The target was the LURP-one-related family protein from *Aliicoccus persicus*, possibly only one domain of it.

Target sequence: MAHYRLKIRTAYNDRQVVLEDENGKLVGIVNNAEVDKCDKRNTYSFKNNDEDQIILALKTLRFWDLNVGKYYVITDDSTEMIKETPGQNLILFRAEGKIDGERFVAKETNDGHLKLLLDKQTICLIEERHGKSGAFIDMHEDIEEGSKLFAVCVLMYFMFKQYLRQSSELDHILDYRVDFN

Starting binder sequence, a minibinder of 72 residues: GYSKEEMKNILRNFLIAMLRSGEFKEMKSEEALREFTRRRFRRFLEAYGIELSEEEFERNVEITFGILEDKQ

Co-folded model of the target and the binder:
Amino acid sequence: MAHYRLKIRTAYNDRQVVLEDENGKLVGIVNNAEVDKCDKRNTYSFKNNDEDQIILALKTLRFWDLNVGKYYVITDDSTEMIKETPGQNLILFRAEGKIDGERFVAKETNDGHLKLLLDKQTICLIEERHGKSGAFIDMHEDIEEGSKLFAVCVLMYFMFKQYLRQSSELDHILDYRVDFN
Amino acid sequence: GYSKEEMKNILRNFLIAMLRSGEFKEMKSEEALREFTRRRFRRFLEAYGIELSEEEFERNVEITFGILEDKQ
Repeated sequence: MAHYRLKIRTAYNDRQVVLEDENGKLVGIVNNAEVDKCDKRNTYSFKNNDEDQIILALKTLRFWDLNVGKYYVITDDSTEMIKETPGQNLILFRAEGKIDGERFVAKETNDGHLKLLLDKQTICLIEERHGKSGAFIDMHEDIEEGSKLFAVCVLMYFMFKQYLRQSSELDHILDYRVDFN
Repeated sequence: GYSKEEMKNILRNFLIAMLRSGEFKEMKSEEALREFTRRRFRRFLEAYGIELSEEEFERNVEITFGILEDKQ
């Protein structure tokens, strides 16, 4: 496993989200992006030093979409889709789809981390940095830093974080509303 | 039946989906929002194969409607 750190850096005027290797070398930058018919607040790009950006975008849902999250993986020459599926006990984050014909799965572990699999092989583990903004990312060494798969693994962290924030907020409300009714 | 913890898990998943869609914000009256919530909750339960008694169903519609109303 190769080790990376996802960090928020403050430059004079802006906050940046950067991915660094274990030596502190810049690997890539995460930015917000805009995609038609996608949620602007949940659309992210990853750009490696060498160029081509990869976008992961949450589709804006309509009432007939069965209320499951759909994420477009967008490159210059392709668009693919990852779709949320129910996790264990209807509460754990899980999404799956195909990336270049191989089955990709992102799922929450019981201890609150994100595990990513390609054809049932664990290729990435993401652990949130306790008490800080950011994450520790362990990536299978065969995954190239400039690849679509690498970018998708990194960007899935933000979809997972959004899910966790919504889930945590609702837990407090539901504890009150359900326990007293 | 479902335990309170199981029910909270079901409602959390439903509410996350409703909040991500945002369509509930287009309902212009309390009655319209309640009916929209009821219809979407029924479809959600059917999609996931979840069966509730009529009493459990209506109670949880009122709970989720109240949460969605507060979020408009």

Every structure described here was modelled, and every statement about better or worse binding rests on a computed prediction for the interface, not on a laboratory measurement.

Carrying Leu11Met, the binder was predicted to be impaired in binding relative to the parent sequence, which at this point was the starting design. Residue 11 lies on the binder's first helix, where leucine packed against Leu174 of the target. With methionine, the model gave no reliable placement at the interface, so no replacement contacts can be described. Both side chains are hydrophobic, so polarity cannot account for the loss; the difference in shape may matter, though the contacts do not show it. Leu11 was retained.

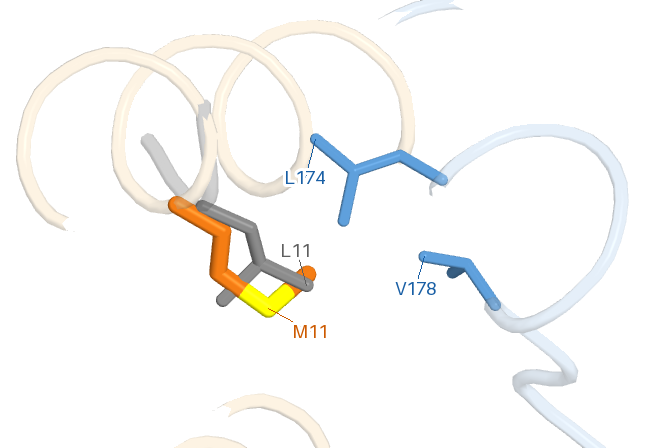
Close-up of Leu11Met, with the old side chain in gray, the new one in orange and target residues Leu174 and Val178 in blue. Only one of the repeated predictions is pictured each time, with dashes for its possible hydrogen bonds; some don't hold up in repeat predictions, and the text doesn't count them.

As a result of Asn13Asp, predicted affinity decreased. Asn13, also on the first helix, packed on the target's Leu90 and its side chain hydrogen-bonded to the backbone of that same residue. The aspartate variant could not be placed with confidence, and neither interaction could be confirmed. The substitution exchanged a neutral amide for a negatively charged carboxylate of similar size, so the added charge is a likely reason for the poorer prediction. The parent sequence kept its asparagine.

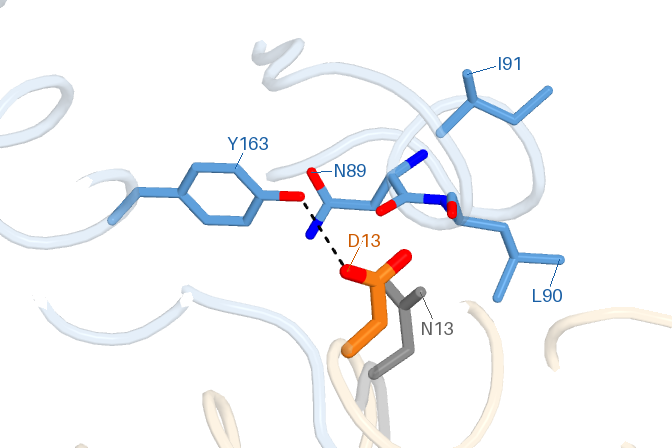
Close-up of Asn13Asp, with target residues Asn89, Leu90, Ile91 and Tyr163.

Flag on Lys4Tyr: a possible no-op for affinity, since the candidate was predicted to bind about as well as the parent sequence. Near the start of the first helix, Lys4 packed on the target's Val178 and hydrogen-bonded through its side chain to the backbone of Asp179. Tyr4 still packed on Val178 but hydrogen-bonded to Asp175 instead. Meanwhile the binder's Lys8 lost its packing on Val178 and its salt bridge with Asp179. The new contact may have offset those losses, which would fit the level outcome. With no predicted gain, the substitution was not carried forward.

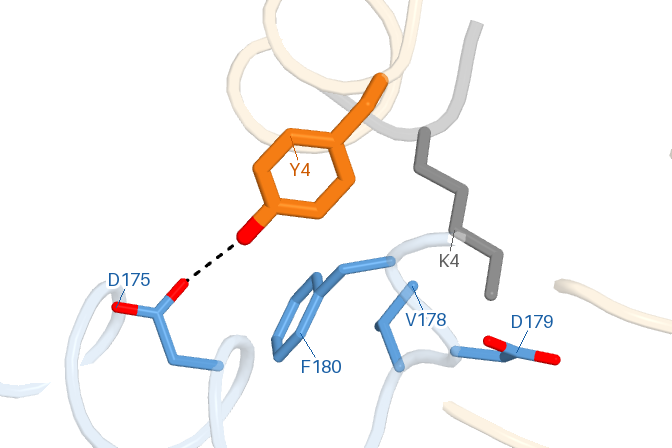
Close-up of Lys4Tyr, with target residues Asp175, Val178, Asp179 and Phe180.

Carrying Ile16His, the binder was predicted to be impaired in binding relative to the parent sequence. In the first helix, Ile16 packed on Tyr163, Ser167 and Leu170 of the target. No dependable interface was modelled for the histidine variant. Histidine is more polar than isoleucine, and it was probably less at home in a contact made largely by hydrophobic packing. Ile16 stayed in the parent sequence.

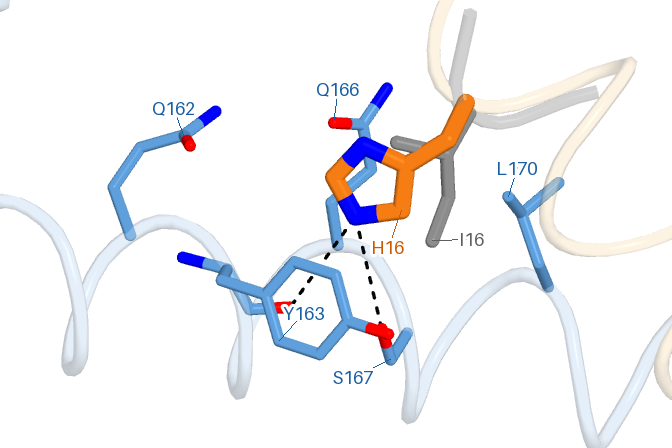
Close-up of Ile16His, with target residues Gln162, Tyr163, Gln166, Ser167 and Leu170.

As a result of Leu11Lys, predicted affinity decreased by a large margin. This substitution returned to the first-helix position whose leucine packed on the target's Leu174. Again the model offered no trustworthy pose. Lysine brings a positive charge to a contact formed between two hydrophobic side chains, and that mismatch plausibly explains why the predicted loss was greater than with methionine. The parent sequence was unchanged.

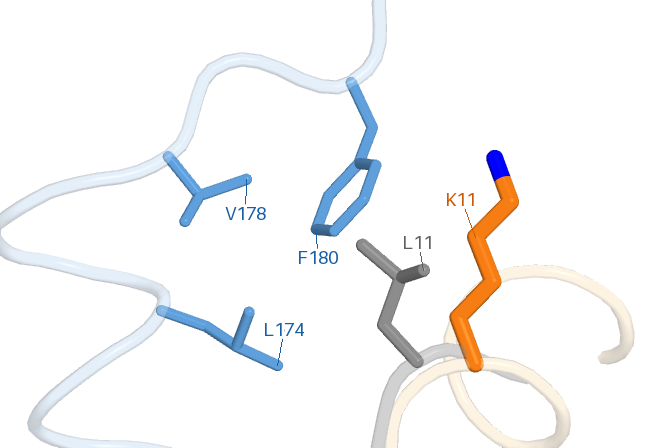
Close-up of Leu11Lys, with target residues Leu174, Val178 and Phe180.

Flag on Arg43Phe: a possible affinity gain, with the candidate predicted to be better than the parent sequence. Arg43, on the binder's second helix, had made only marginal contact with the target's Phe63, Trp64 and Leu66. Phe43 packed on Phe63 and Leu66, and the neighbouring binder residue Phe44 also came to pack on Leu66. The gain was not free of cost: Asn13 lost its hydrogen bond to the backbone of Leu90, and Arg20 lost its salt bridge with Glu84. The likely benefit was an aromatic, hydrophobic side chain facing hydrophobic target residues. Phe43 was carried forward into the new parent sequence.

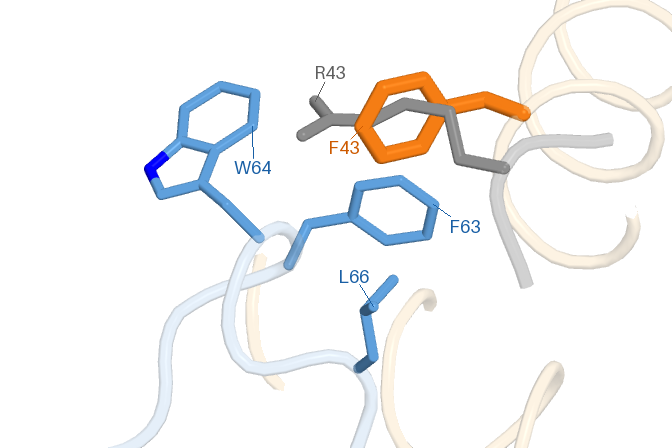
Close-up of Arg43Phe, with target residues Phe63, Trp64 and Leu66.

Carrying Tyr48Glu, the binder was predicted to be impaired in binding relative to the parent sequence, now the one containing Phe43. Tyr48, further along the second helix, packed on the target's Leu66, Pro86, Gly87 and Leu90, and its side chain hydrogen-bonded to the backbone of Leu66. Glu48 kept only slight contact with Pro86 and Gly87. Some contacts appeared elsewhere, including a hydrogen bond from the side chain of Asn13 to the backbone of Leu90, but others were lost. Replacing a large aromatic ring with a smaller, charged side chain probably cost more packing than the rearrangement restored. Tyr48 was kept.

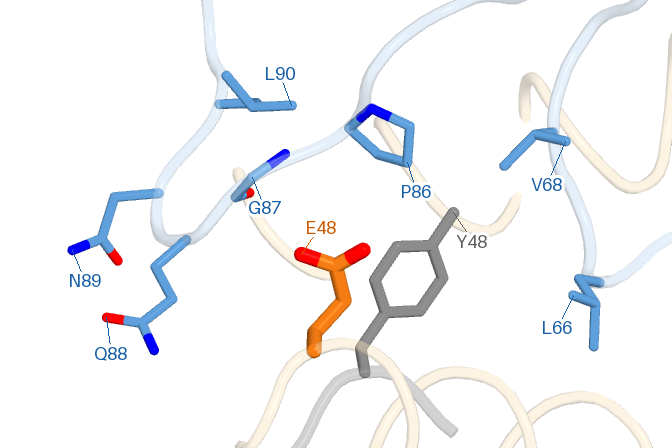
Close-up of Tyr48Glu, with target residues Leu66, Val68, Pro86, Gly87, Gln88, Asn89 and Leu90.

As a result of Arg20Leu, predicted affinity decreased by a large margin. In this parent sequence, Arg20 of the first helix packed on the target's Leu61, and its earlier salt bridge with Glu84 was absent from the model. The leucine variant gave no confident arrangement at the interface. Leucine could in principle also pack against Leu61, so the listed contact does not explain the size of the loss. Arg20 remained in place.

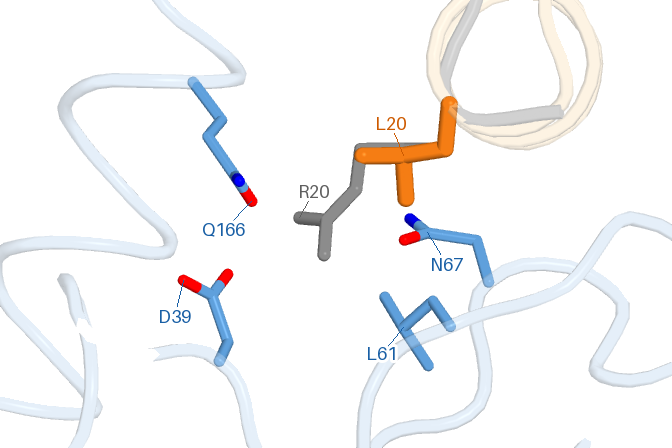
Close-up of Arg20Leu, the variant laid onto the earlier design's pose, with target residues Asp39, Leu61, Asn67 and Gln166.

Flag on Leu15Tyr: a possible affinity loss, and a large one by prediction. Leu15, on the first helix, packed on the target's Leu170 and Leu174. Once tyrosine took its place, the model no longer settled on a reliable interface. Tyrosine is bulkier than leucine and carries a polar hydroxyl group, either of which may have suited this hydrophobic contact poorly. The parent sequence retained Leu15.

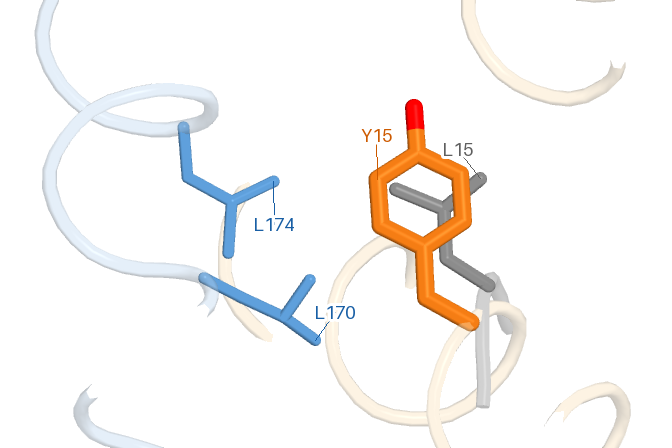
Close-up of Leu15Tyr, with target residues Leu170 and Leu174.

Carrying Ile16Met, the binder was predicted to be improved in binding relative to the parent sequence. At this stage Ile16 packed on the target's Asn67, Gln166 and Leu170. Met16 kept all three contacts and added Tyr163 and Ser167. Nearby, the binder's Arg20 regained its salt bridge with Glu84 and packed on Tyr163, while Phe44 lost its packing on Leu66 and Tyr48 lost its packing on Leu90. A plausible reason for the gain is that methionine stayed hydrophobic while reaching more of the surface, unlike the more polar histidine tried earlier. Met16 joined Phe43 in the new parent sequence.

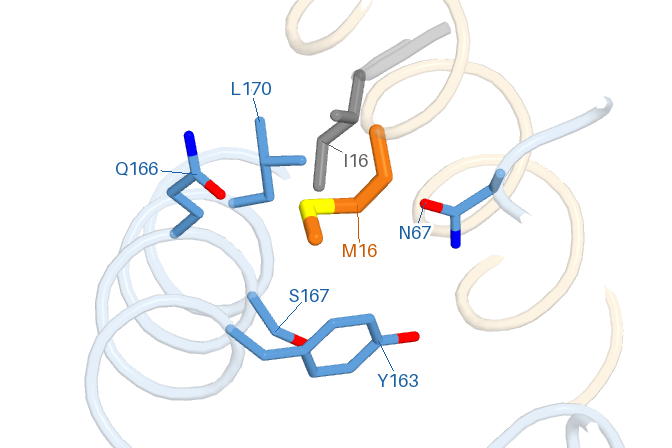
Close-up of Ile16Met, with target residues Asn67, Tyr163, Gln166, Ser167 and Leu170.

As a result of Ile63Tyr, predicted affinity decreased by a large margin. Ile63, on the binder's third helix, had only grazed the target's Leu174 and Arg177. Tyr63 packed on both and on Val178, and its side chain hydrogen-bonded to the backbone of Val178. Elsewhere, Arg12 lost its packing on Ser167 and Leu15 its packing on Leu174. Those losses may have contributed, but the contacts do not account for so large a drop when the substituted residue itself gained several. Ile63 was kept.

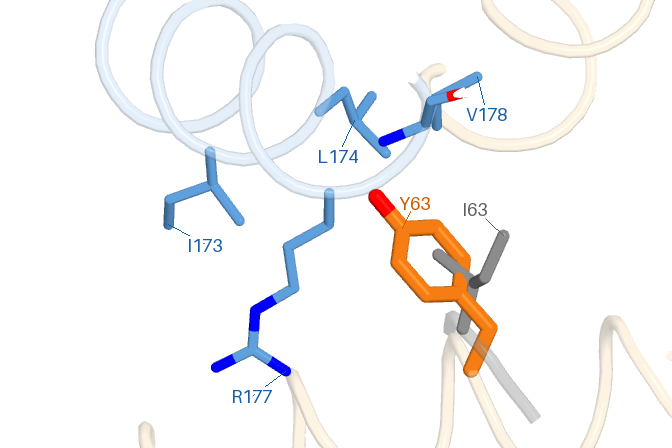
Close-up of Ile63Tyr, with target residues Ile173, Leu174, Arg177 and Val178.

Flag on Ala17Met: a possible affinity gain, with the candidate predicted to be better than the parent sequence. Ala17, on the first helix, packed on the target's Phe63, Leu66 and Asn67. Met17 packed on Leu66 and Asn67 but not on Phe63. The binder's Arg12 shifted from Ser167, where it had packed and hydrogen-bonded, to packing on Leu174; Ser21 gained packing on Leu61, and Phe14 lost its packing on Phe63. The larger hydrophobic side chain may have helped, although the mixed contact changes do not demonstrate it. Met17 was added to the parent sequence alongside Met16 and Phe43.

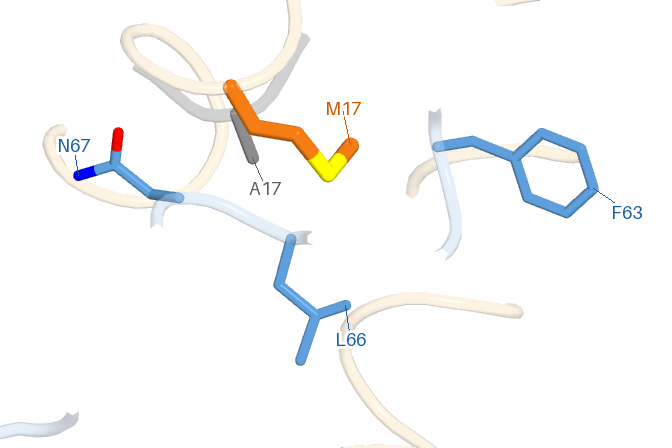
Close-up of Ala17Met, with target residues Phe63, Leu66 and Asn67.

Carrying Ser21Arg, the binder was predicted to be greatly impaired in binding relative to the parent sequence. Ser21, towards the end of the first helix, packed on the target's Leu61. With arginine there, no interface could be modelled with confidence. The substitution put a long, positively charged side chain where a small neutral one had fitted, and its size or charge probably disturbed the contact. Ser21 was retained.

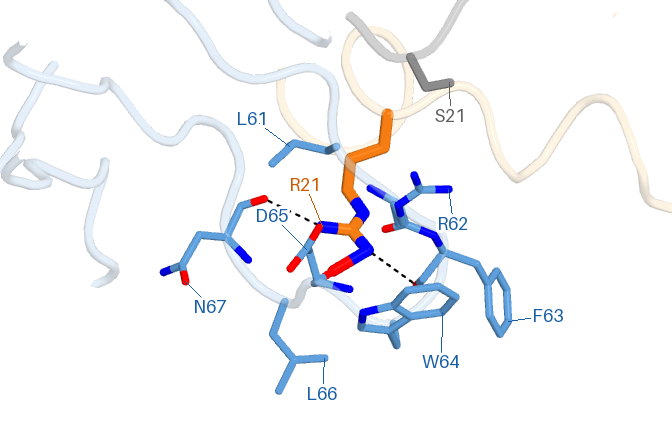
Close-up of Ser21Arg, with target residues Leu61, Arg62, Phe63, Trp64, Asp65, Leu66 and Asn67.

As a result of Asn13Gln, predicted affinity decreased. In the current parent sequence, Asn13 hydrogen-bonded to the target's Asn67 and packed on Leu90. Gln13 preserved both interactions and added packing on Asn67. Around it, Lys4 gained a side-chain hydrogen bond to the backbone of Asp179, but Glu5 came close to the like-charged Asp179, and Arg12 lost its packing on Leu174. Glutamine carries the same amide on a longer side chain, so the extra length may have been unfavourable even though the direct contacts survived. Asn13 remained.

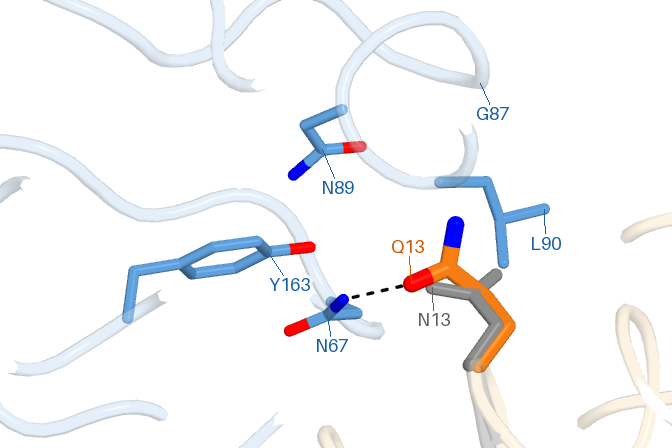
Close-up of Asn13Gln, with target residues Asn67, Gly87, Asn89, Leu90 and Tyr163.

Flag on Arg40Asn: a possible affinity loss, again large by prediction. Arg40, on the second helix, packed on the target's Phe63, and the shorter Asn40 did so too. Ser21 gained packing on Arg62, and the side chain of Tyr48 gained a hydrogen bond to the backbone of Leu66. The substitution removed a positive charge and much of the side chain's length, but the recorded contacts do not explain why the predicted penalty was so severe. The parent sequence kept Arg40.

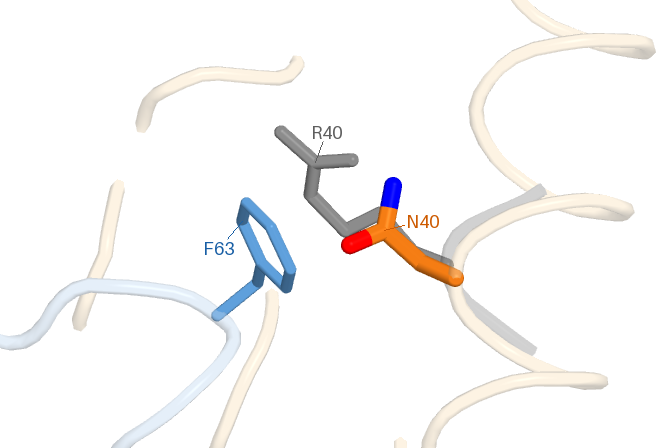
Close-up of Arg40Asn, with target residue Phe63.

The best design overall was therefore the parent sequence carrying Arg43Phe, Ile16Met and Ala17Met. It was predicted to bind far better than the starting design, and its modelled interface was confident.

Final binder sequence: GYSKEEMKNILRNFLMMMLRSGEFKEMKSEEALREFTRRRFRFFLEAYGIELSEEEFERNVEITFGILEDKQ

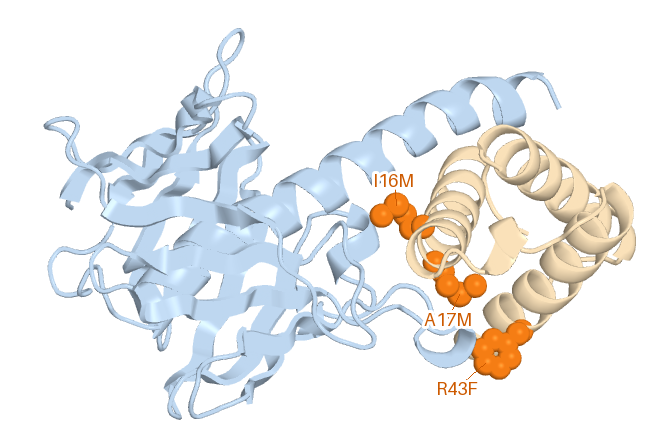
The whole final complex, with the target in pale blue, the binder in pale orange and the side chains that differ from the start shown as orange spheres.

Taken together, the predictions favour a binder whose first helix presents a hydrophobic face to this target. Leu11 and Leu15 met Leu170 and Leu174, and neither position tolerated the replacements tried: methionine or lysine at 11, tyrosine at 15. Position 16 favoured methionine over isoleucine, and isoleucine over histidine; position 17 favoured methionine over alanine. On the second helix, phenylalanine at 43 was preferred to arginine beside Phe63, Trp64 and Leu66, and the aromatic Tyr48 was preferred to glutamate.

Polar positions appeared equally particular. Asn13 was favoured over both a charged residue of similar size and a longer amide, while Ser21 was best left small and neutral. Arginine was favoured at 20 and 40, though the contacts did not fully explain why. In the final model, Lys8 and Arg12 paired with target aspartates, Arg20 with Glu84, Asp70 with Arg177 and Lys71 with Glu169. Opposite charges therefore seem worth keeping at these sites, although only Arg20 among them was tested by substitution.

The predictions advise against placing charge at positions 11 or 48, or bulk at position 21. They also caution against counting contacts alone: Ile63Tyr gained local contacts and Asn13Gln kept its own, yet both were predicted to bind less well.